A tryptophan, the only one in the sequence, stood among the leucines and charged side chains of the helical surface at the center of this story. It belonged to a crAss001_48 related protein from Loigolactobacillus, possibly a single domain, and the binder was a nanobody. Every structure and every verdict on binding here was computed, not measured.

The target: MKTNEQALHDLLIERSELWEKINRGNGAVDVLPEPQCHLLEMQLNHMRSYLHTLDLRIEDLNQHVSSDMSDARV

The starting nanobody: QVQLQESGGGLVQAGGSLRLSCAASGSISNILIMGWYRQAPGKLRELVAAIFNNGNIVYADSVKGRFTISRDNAKNTVYLQMNSLKAEDTAVYYCNAIVRGGGRLEDYWGQGTQVTVSS

This is the structural model for those sequences.
Amino acid sequence: MKTNEQALHDLLIERSELWEKINRGNGAVDVLPEPQCHLLEMQLNHMRSYLHTLDLRIEDLNQHVSSDMSDARV
Amino acid sequence: QVQLQESGGGLVQAGGSLRLSCAASGSISNILIMGWYRQAPGKLRELVAAIFNNGNIVYADSVKGRFTISRDNAKNTVYLQMNSLKAEDTAVYYCNAIVRGGGRLEDYWGQGTQVTVSS
């Protein structure tokens, strides 16, 4: 069972790793030939949505840090 | 836009202390999170400590009890007090700010400051 603090720690790490992958991918799109550049842009759009969801989870958990987090919330 | 200016890195003996500073300027009223990440050669960047605008603090397990993050709101500066330094703490330390803007969160990073712990 994870506390809200441990969950925030894990989400921040995951977010930072995803953010770096998106940045590297943005650079790669400009140099890849078709169809890979188009496919990578589609992949990057999914990754940006994922990042947005991570941000929403971080904000929600931050509002509840003083509460123990049960598996039911995660 | 947010600009981050880091300072306080350097060379220190094992068991010693350093204090890193990160001064934020620009559109700082929307900063949600400030924190410190570090990256050693050949390793992935890892979270060291983060402080939220509501005062909540998160530490990596490897630094708990040795490092302390704090914020001086009057100076818009975040500090990382690093005590009982070990060789494994050797890394480039990056200040990070996560800012609410345009309905999404945006990242700003400092240039990094080298911390080298000799044994």
């Amino acid at each position: 069972m994870k506390t809200n603090e441990q969950a925030l720690h894990d989400l921040l790490i995951e977010r930072s790793e995803l953010w770096e992958k998106i940045n590297r991918g943005n650079g790669a799109v400009d140099v890849l030939p078709e169809p890979q550049c188009h496919l990578l842009e589609m992949q990057l759009n999914h990754m940006r949505s994922y990042l947005h969801t991570l941000d929403l989870r971080i904000e929600d958990l931050n509002q509840h840090v003083s509460s123990d987090m049960s598996d039911a919330r995660v | 836009q947010v600009q981050l200016q880091e300072s306080g890195g350097g060379l220190v003996q094992a068991g010693g202390s350093l204090r890193l500073s990160c001064a934020a300027s620009g559109s700082i009223s929307n900063i949600l999170i400030m924190g410190w990440y570090r990256q050693a050669p050949g390793k992935l960047r890892e979270l060291v400590a983060a402080i939220f605008n509501n005062g909540n603090i998160v530490y990596a397990d490897s630094v708990k009890g040795r490092f302390t993050i704090s914020r001086d709101n009057a100076k818009n500066t975040v500090y990382l007090q690093m005590n009982s330094l070990k060789a494994e703490d050797t890394a480039v330390y990056y200040c990070n700010a996560i800012v609410r803007g345009g309905g999404r969160l945006e990242d700003y990073w400092g240039q990094g400051t080298q911390v080298t712990v000799s044994s």

Residues were numbered sequentially along each chain, without an antibody scheme. Each mutant was made from the best design so far, the incumbent.

## Mutant 1

With V to H at position 58 and I to W at position 98, predicted affinity fell below the incumbent's. The binder's V58 had rested against target L8 and H9, and its I98 against target R15. No reliable pose emerged; either larger ring may have crowded the helix.

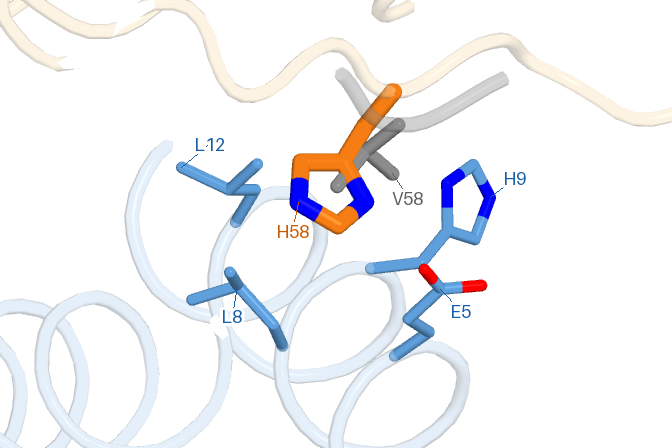
V to H at position 58 near target L8 and H9, with the old side chain gray, the new orange and target residues blue. The close-ups each come from a single predicted structure, whose polar contacts are dashed; the text goes by what most predictions agree on, which may be fewer bonds.

## Mutant 2

Swapping Y to L at position 59 and R to K at position 100 left predicted binding about level. Leucine, like tyrosine, only grazed target E5 and H9, while lysine preserved the positive charge and the salt bridge to target E59.

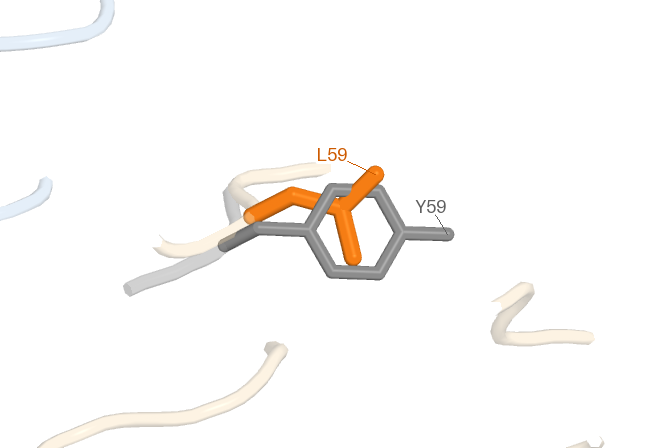
Y to L at position 59, with no target residue close enough to draw.

## Mutant 3

Once N to Q at position 54 and D to F at position 107 were made, predicted recognition deteriorated. The binder's N54 had hardly reached target N62, but its D107 had formed a salt bridge with target R15 and leaned on W19, our tryptophan. The pose became uncertain, and the lost charge was the likelier cause.

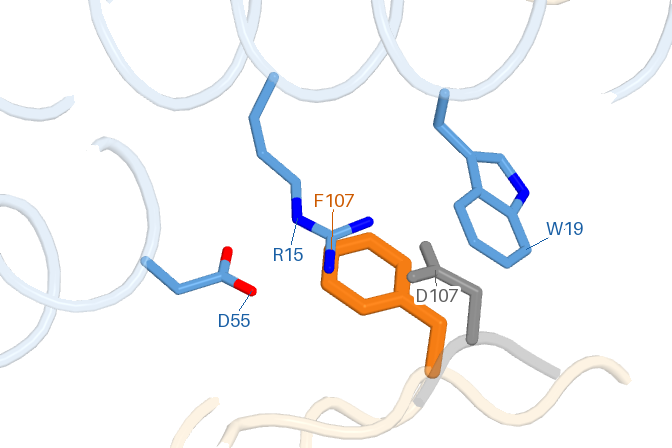
D to F at position 107, near target R15, W19 and D55.

## Mutant 4

For binding, F to N at position 52 with Y to W at position 59 was predicted to be far inferior, with no dependable pose. The binder's Y59 had been peripheral, whereas its F52 had nestled among target L8, L12, I58 and N62. A small polar amide probably suited that largely hydrophobic patch poorly.

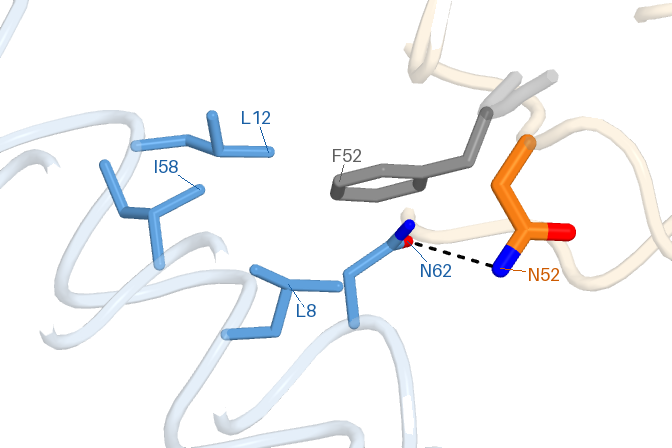
F to N at position 52, near target L8, L12, I58 and N62.

## Mutant 5

With N to L at position 54, predicted affinity roughly matched the incumbent's. Leucine reached further, lying against target N62, Q63 and S66. The binder's N53 gained a hydrogen bond to target N62, but its N56 lost one to that residue's backbone, so the changes may have cancelled.

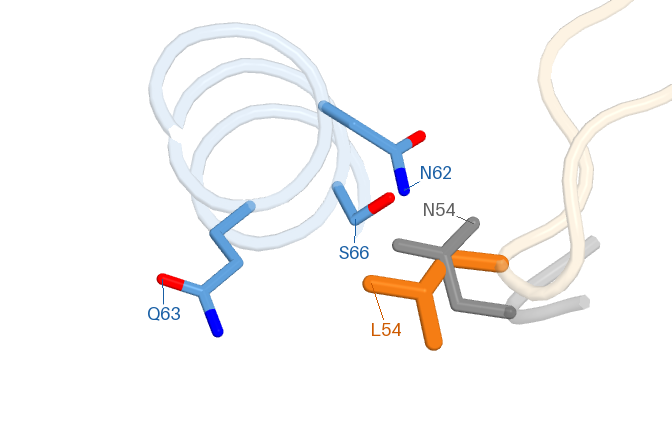
N to L at position 54, near target N62, Q63 and S66.

## Mutant 6

Swapping V to N at position 58 and D to Y at position 107 gave a weaker predicted binder, without a trustworthy pose. Valine had touched target L8 and H9, and aspartate had paired with target R15. Again an aromatic had displaced that charge, though again alongside another mutation.

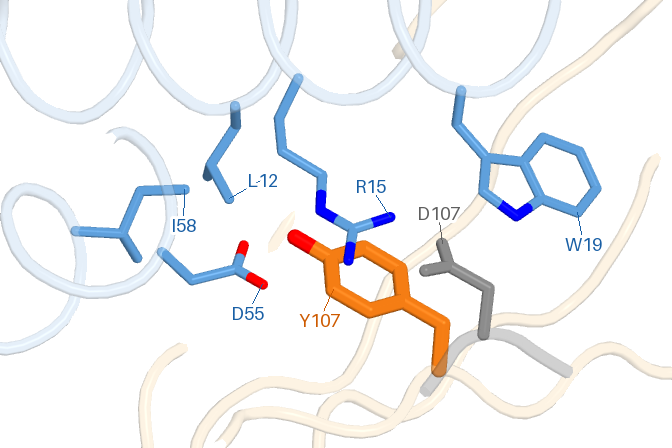
D to Y at position 107, near target R15, W19 and D55.

## Mutant 7

Once L to P at position 32 and F to L at position 52 were made, modelled recognition worsened, and the pose was unreliable. Proline could have distorted CDR1, where leucine had touched target E59, while the ring against target L8 and L12 was also gone.

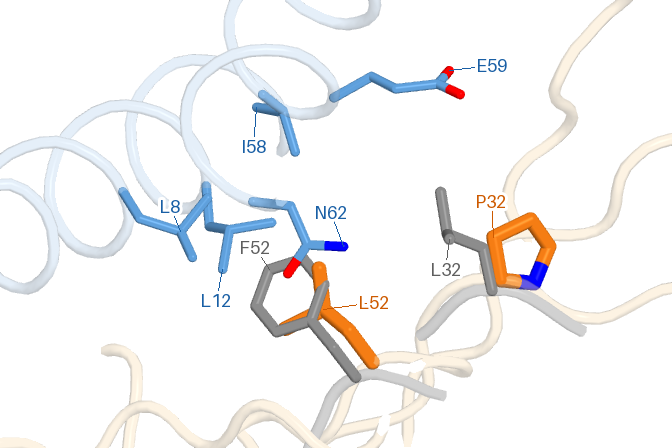
L to P at position 32 and F to L at position 52, near target L8, L12, E59 and N62.

## Mutant 8

For binding, N to R at position 56 was predicted to be about on par with the incumbent. Arginine kept asparagine's hydrogen bonds to target N62, backbone included, and traded contact with target V65 for L8.

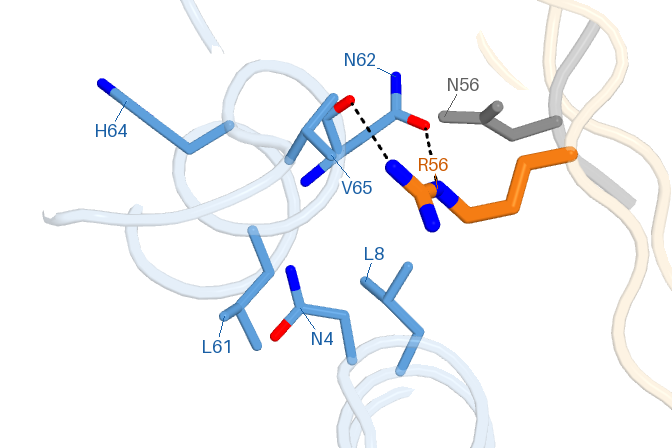
N to R at position 56, near target L8, N62 and V65.

## Mutant 9

With F to L at position 52 alone, predicted affinity decreased. Leucine still touched target L8 and N62 but no longer L12 or I58, and the binder's N56 lost its hydrogen bonds to target N62. Hydrophobicity was apparently not enough; the patch seemed to need the ring's reach.

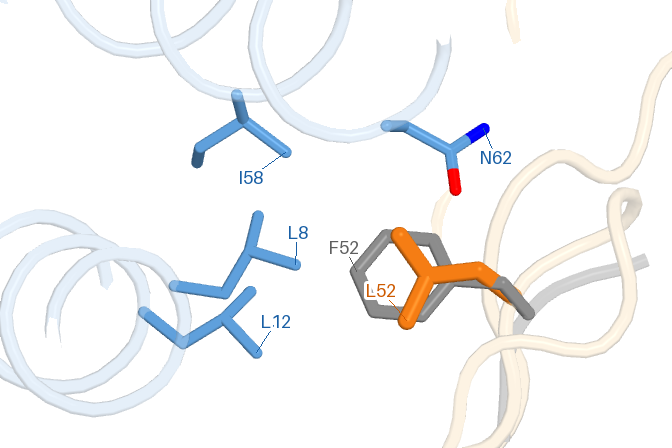
F to L at position 52, near target L8, L12, I58 and N62.

## Mutant 10

Swapping N to T at position 54 gave a stronger predicted binder, the new incumbent. Where asparagine had only brushed target N62, threonine hydrogen bonded to it and packed against it and S66. The binder's N53 also bonded to target N62. A compact side chain offering both hydroxyl and methyl seemed to suit this polar edge.

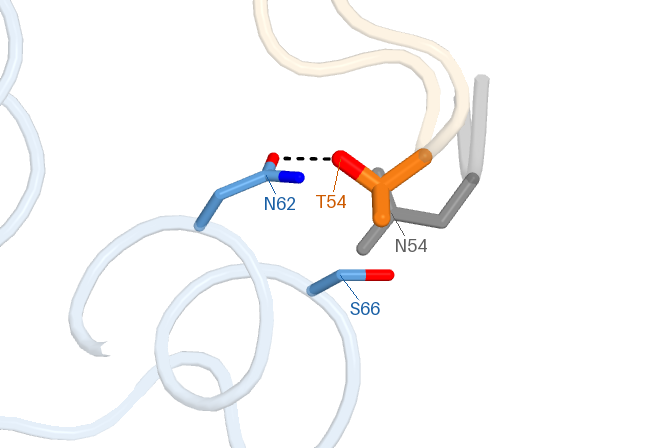
N to T at position 54, near target N62 and S66.

## Mutant 11

Once I to V at position 33 and V to T at position 58 were made, predicted recognition improved, and both were kept. Binder position 33 remained marginal, near target L12. Threonine retained valine's shape and its contact with target H9, adding hydrogen bonds to H9 and the backbone of E5. That made it the likelier contributor, though it was not tested alone.

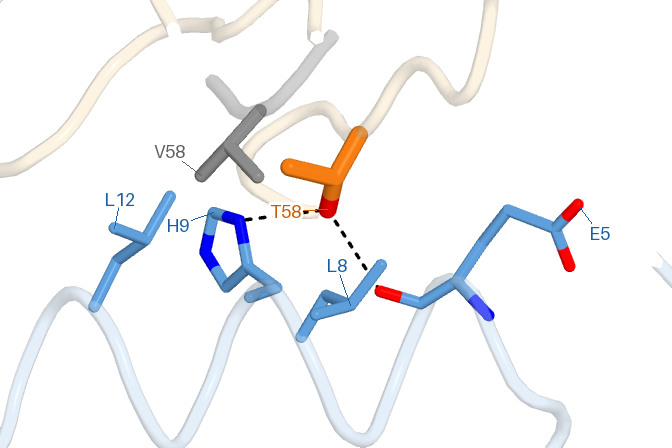
V to T at position 58, near target E5, L8 and H9.

## Mutant 12

For binding, F to Y at position 52 with T to V at position 54 was predicted to be far inferior, and no pose was convincing. One mutation brought a hydroxyl to the patch around target L8 and L12; the other removed the hydroxyl beside target N62, where threonine had hydrogen bonded. Either could have hurt.

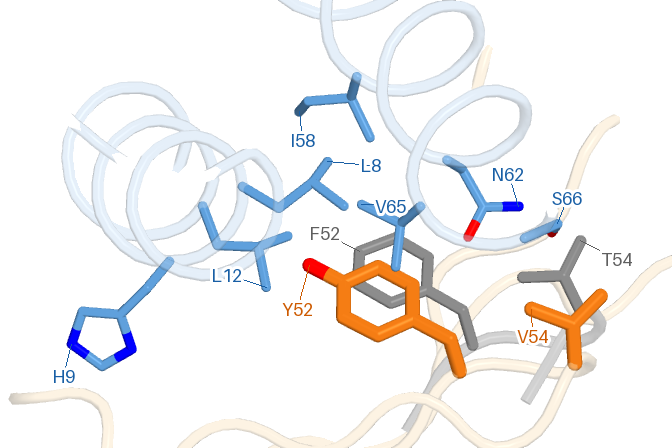
F to Y at position 52 and T to V at position 54, near target L8, L12, I58 and N62.

## Mutant 13

With I to L at position 98 and G to T at position 103, predicted affinity increased, and this became the incumbent. Leucine lay against target R15 as isoleucine had. Threonine packed against target H52, which glycine had scarcely reached, and the binder's R104 joined it. Extending the CDR3 footprint plausibly helped, though the mutations were not separated.

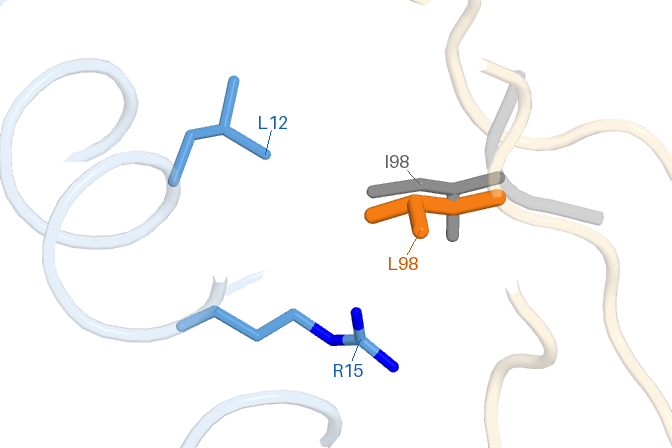
I to L at position 98, near target L12 and R15.

## Mutant 14

Swapping L to V at position 32 and M to V at position 34 gave a stronger predicted binder, and both were carried forward. The binder's V32 largely withdrew from target E59, and position 34 had no steady contact before or after. Binder V33 and L105 did gain packing on target L12 and E59, respectively, but the contacts offered no clear explanation.

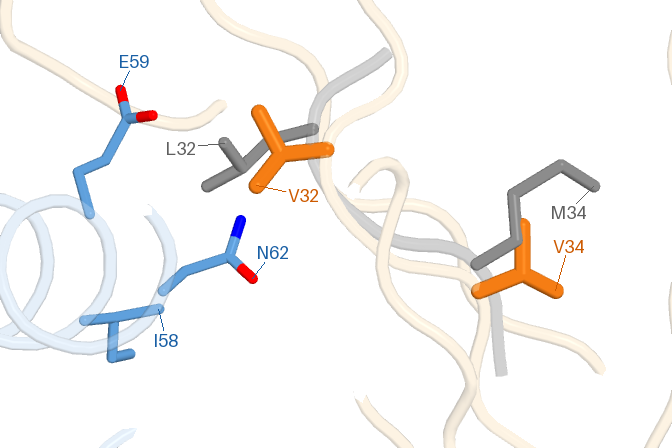
L to V at position 32 and M to V at position 34, near target I58, E59 and N62.

## Mutant 15

Once N to V at position 56 was made, predicted recognition continued about unaltered. Valine gave up contact with target L8 and the hydrogen bonds to N62, resting on target V65 instead. Those bonds therefore looked replaceable.

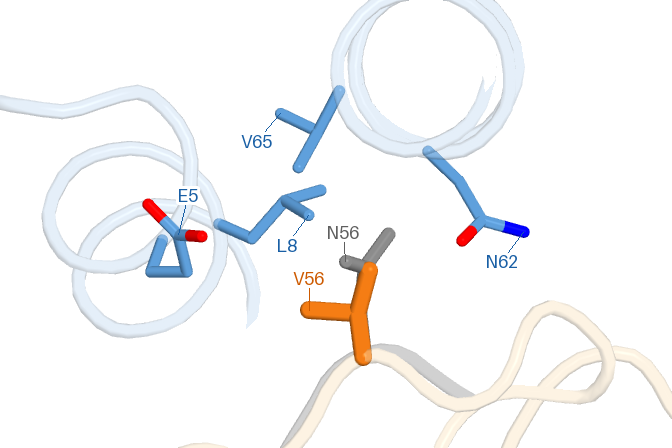
N to V at position 56, near target L8, N62 and V65.

## Mutant 16

For binding, R to K at position 100 with G to R at position 101 was predicted to be about equal to the incumbent. Lysine maintained the salt bridge to target E59, while the new arginine, like glycine, found no steady partner.

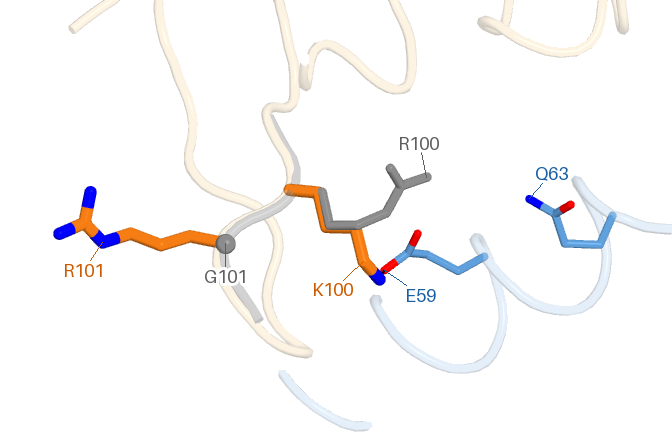
R to K at position 100 and G to R at position 101, near target E59 and Q63.

## Mutant 17

With F to L at position 52 and L to F at position 98, predicted affinity dropped sharply. The binder's L52 again lost target L12. Its F98 reached both L12 and R15 of the target, but its T103 lost a hydrogen bond to target H52. A ring elsewhere evidently did not compensate.

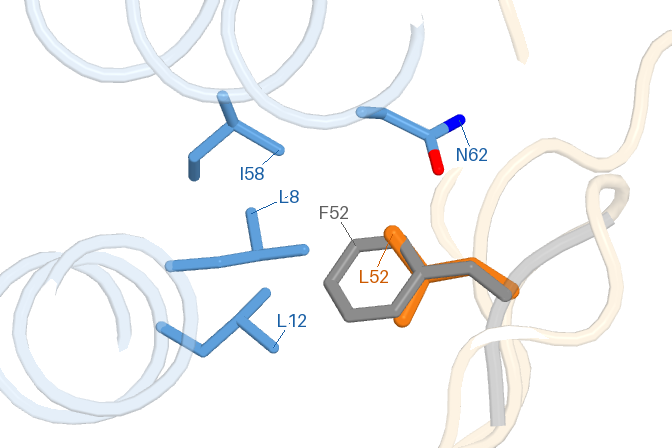
F to L at position 52, near target L8, L12, I58 and N62.

## Mutant 18

Swapping N to V at position 56 and R to K at position 100 left predicted binding much like the incumbent's. Valine again exchanged target L8 and N62 for V65, and lysine still paired with target E59.

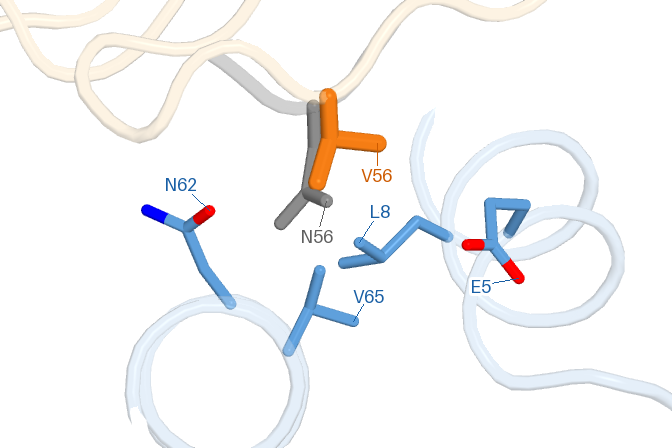
N to V at position 56, near target L8, N62 and V65.

## Mutant 19

Once I to K at position 57 and R to K at position 100 were made, predicted recognition stayed about the same. The binder's K57, like isoleucine, merely skimmed target E5 despite their opposite charges, and its K100 preserved the bridge to target E59.

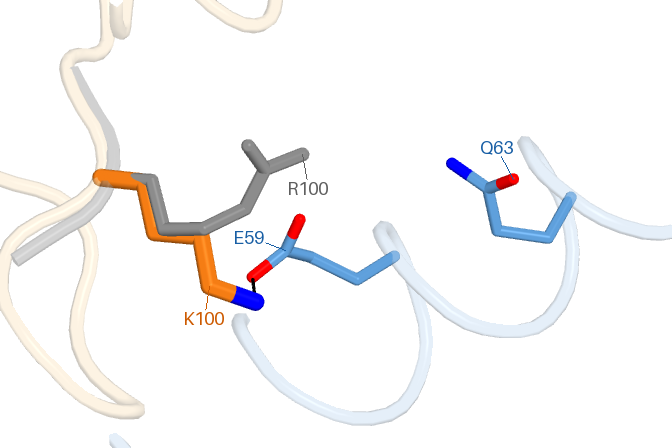
R to K at position 100, near target E59 and Q63.

## What the target wanted

Mutant 14 was the overall best, predicted to bind far better than the start, with a confidently modelled interface. It carried V at positions 32, 33 and 34, T at 54, 58 and 103, and L at 98.

Its sequence: QVQLQESGGGLVQAGGSLRLSCAASGSISNIVVVGWYRQAPGKLRELVAAIFNTGNITYADSVKGRFTISRDNAKNTVYLQMNSLKAEDTAVYYCNALVRGGTRLEDYWGQGTQVTVSS

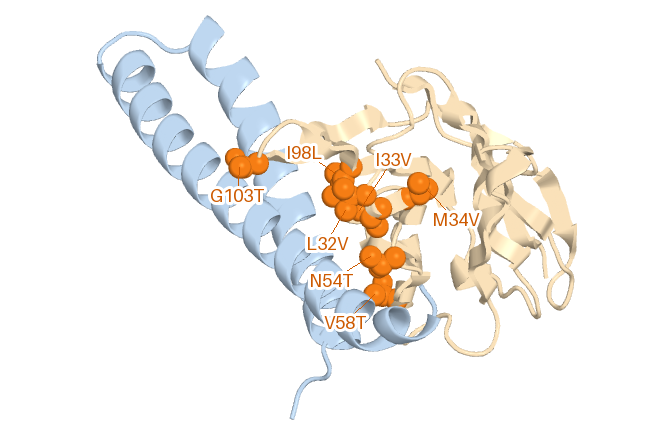
The final complex, with the target pale blue, the binder pale orange and side chains differing from the start as orange spheres.

The predictions favored phenylalanine at binder position 52, against target L8 and L12, and compact threonines at 54, 58 and 103, hydrogen bonding to target N62, H9 and H52. They also favored retaining complementary charges: binder D107 facing target R15, and R or K at 100 facing target E59. The untested framework completed the interface, with binder R45 pairing with target E20, binder L47 covering target H9, L12 and I13, and binder W109 meeting target W19.

Binder position 56 tolerated variety. The predictions argued most directly against shrinking F52 and, from paired mutations only, against polar groups there, aromatics at 107 and rings in place of the aliphatic side chain at 98.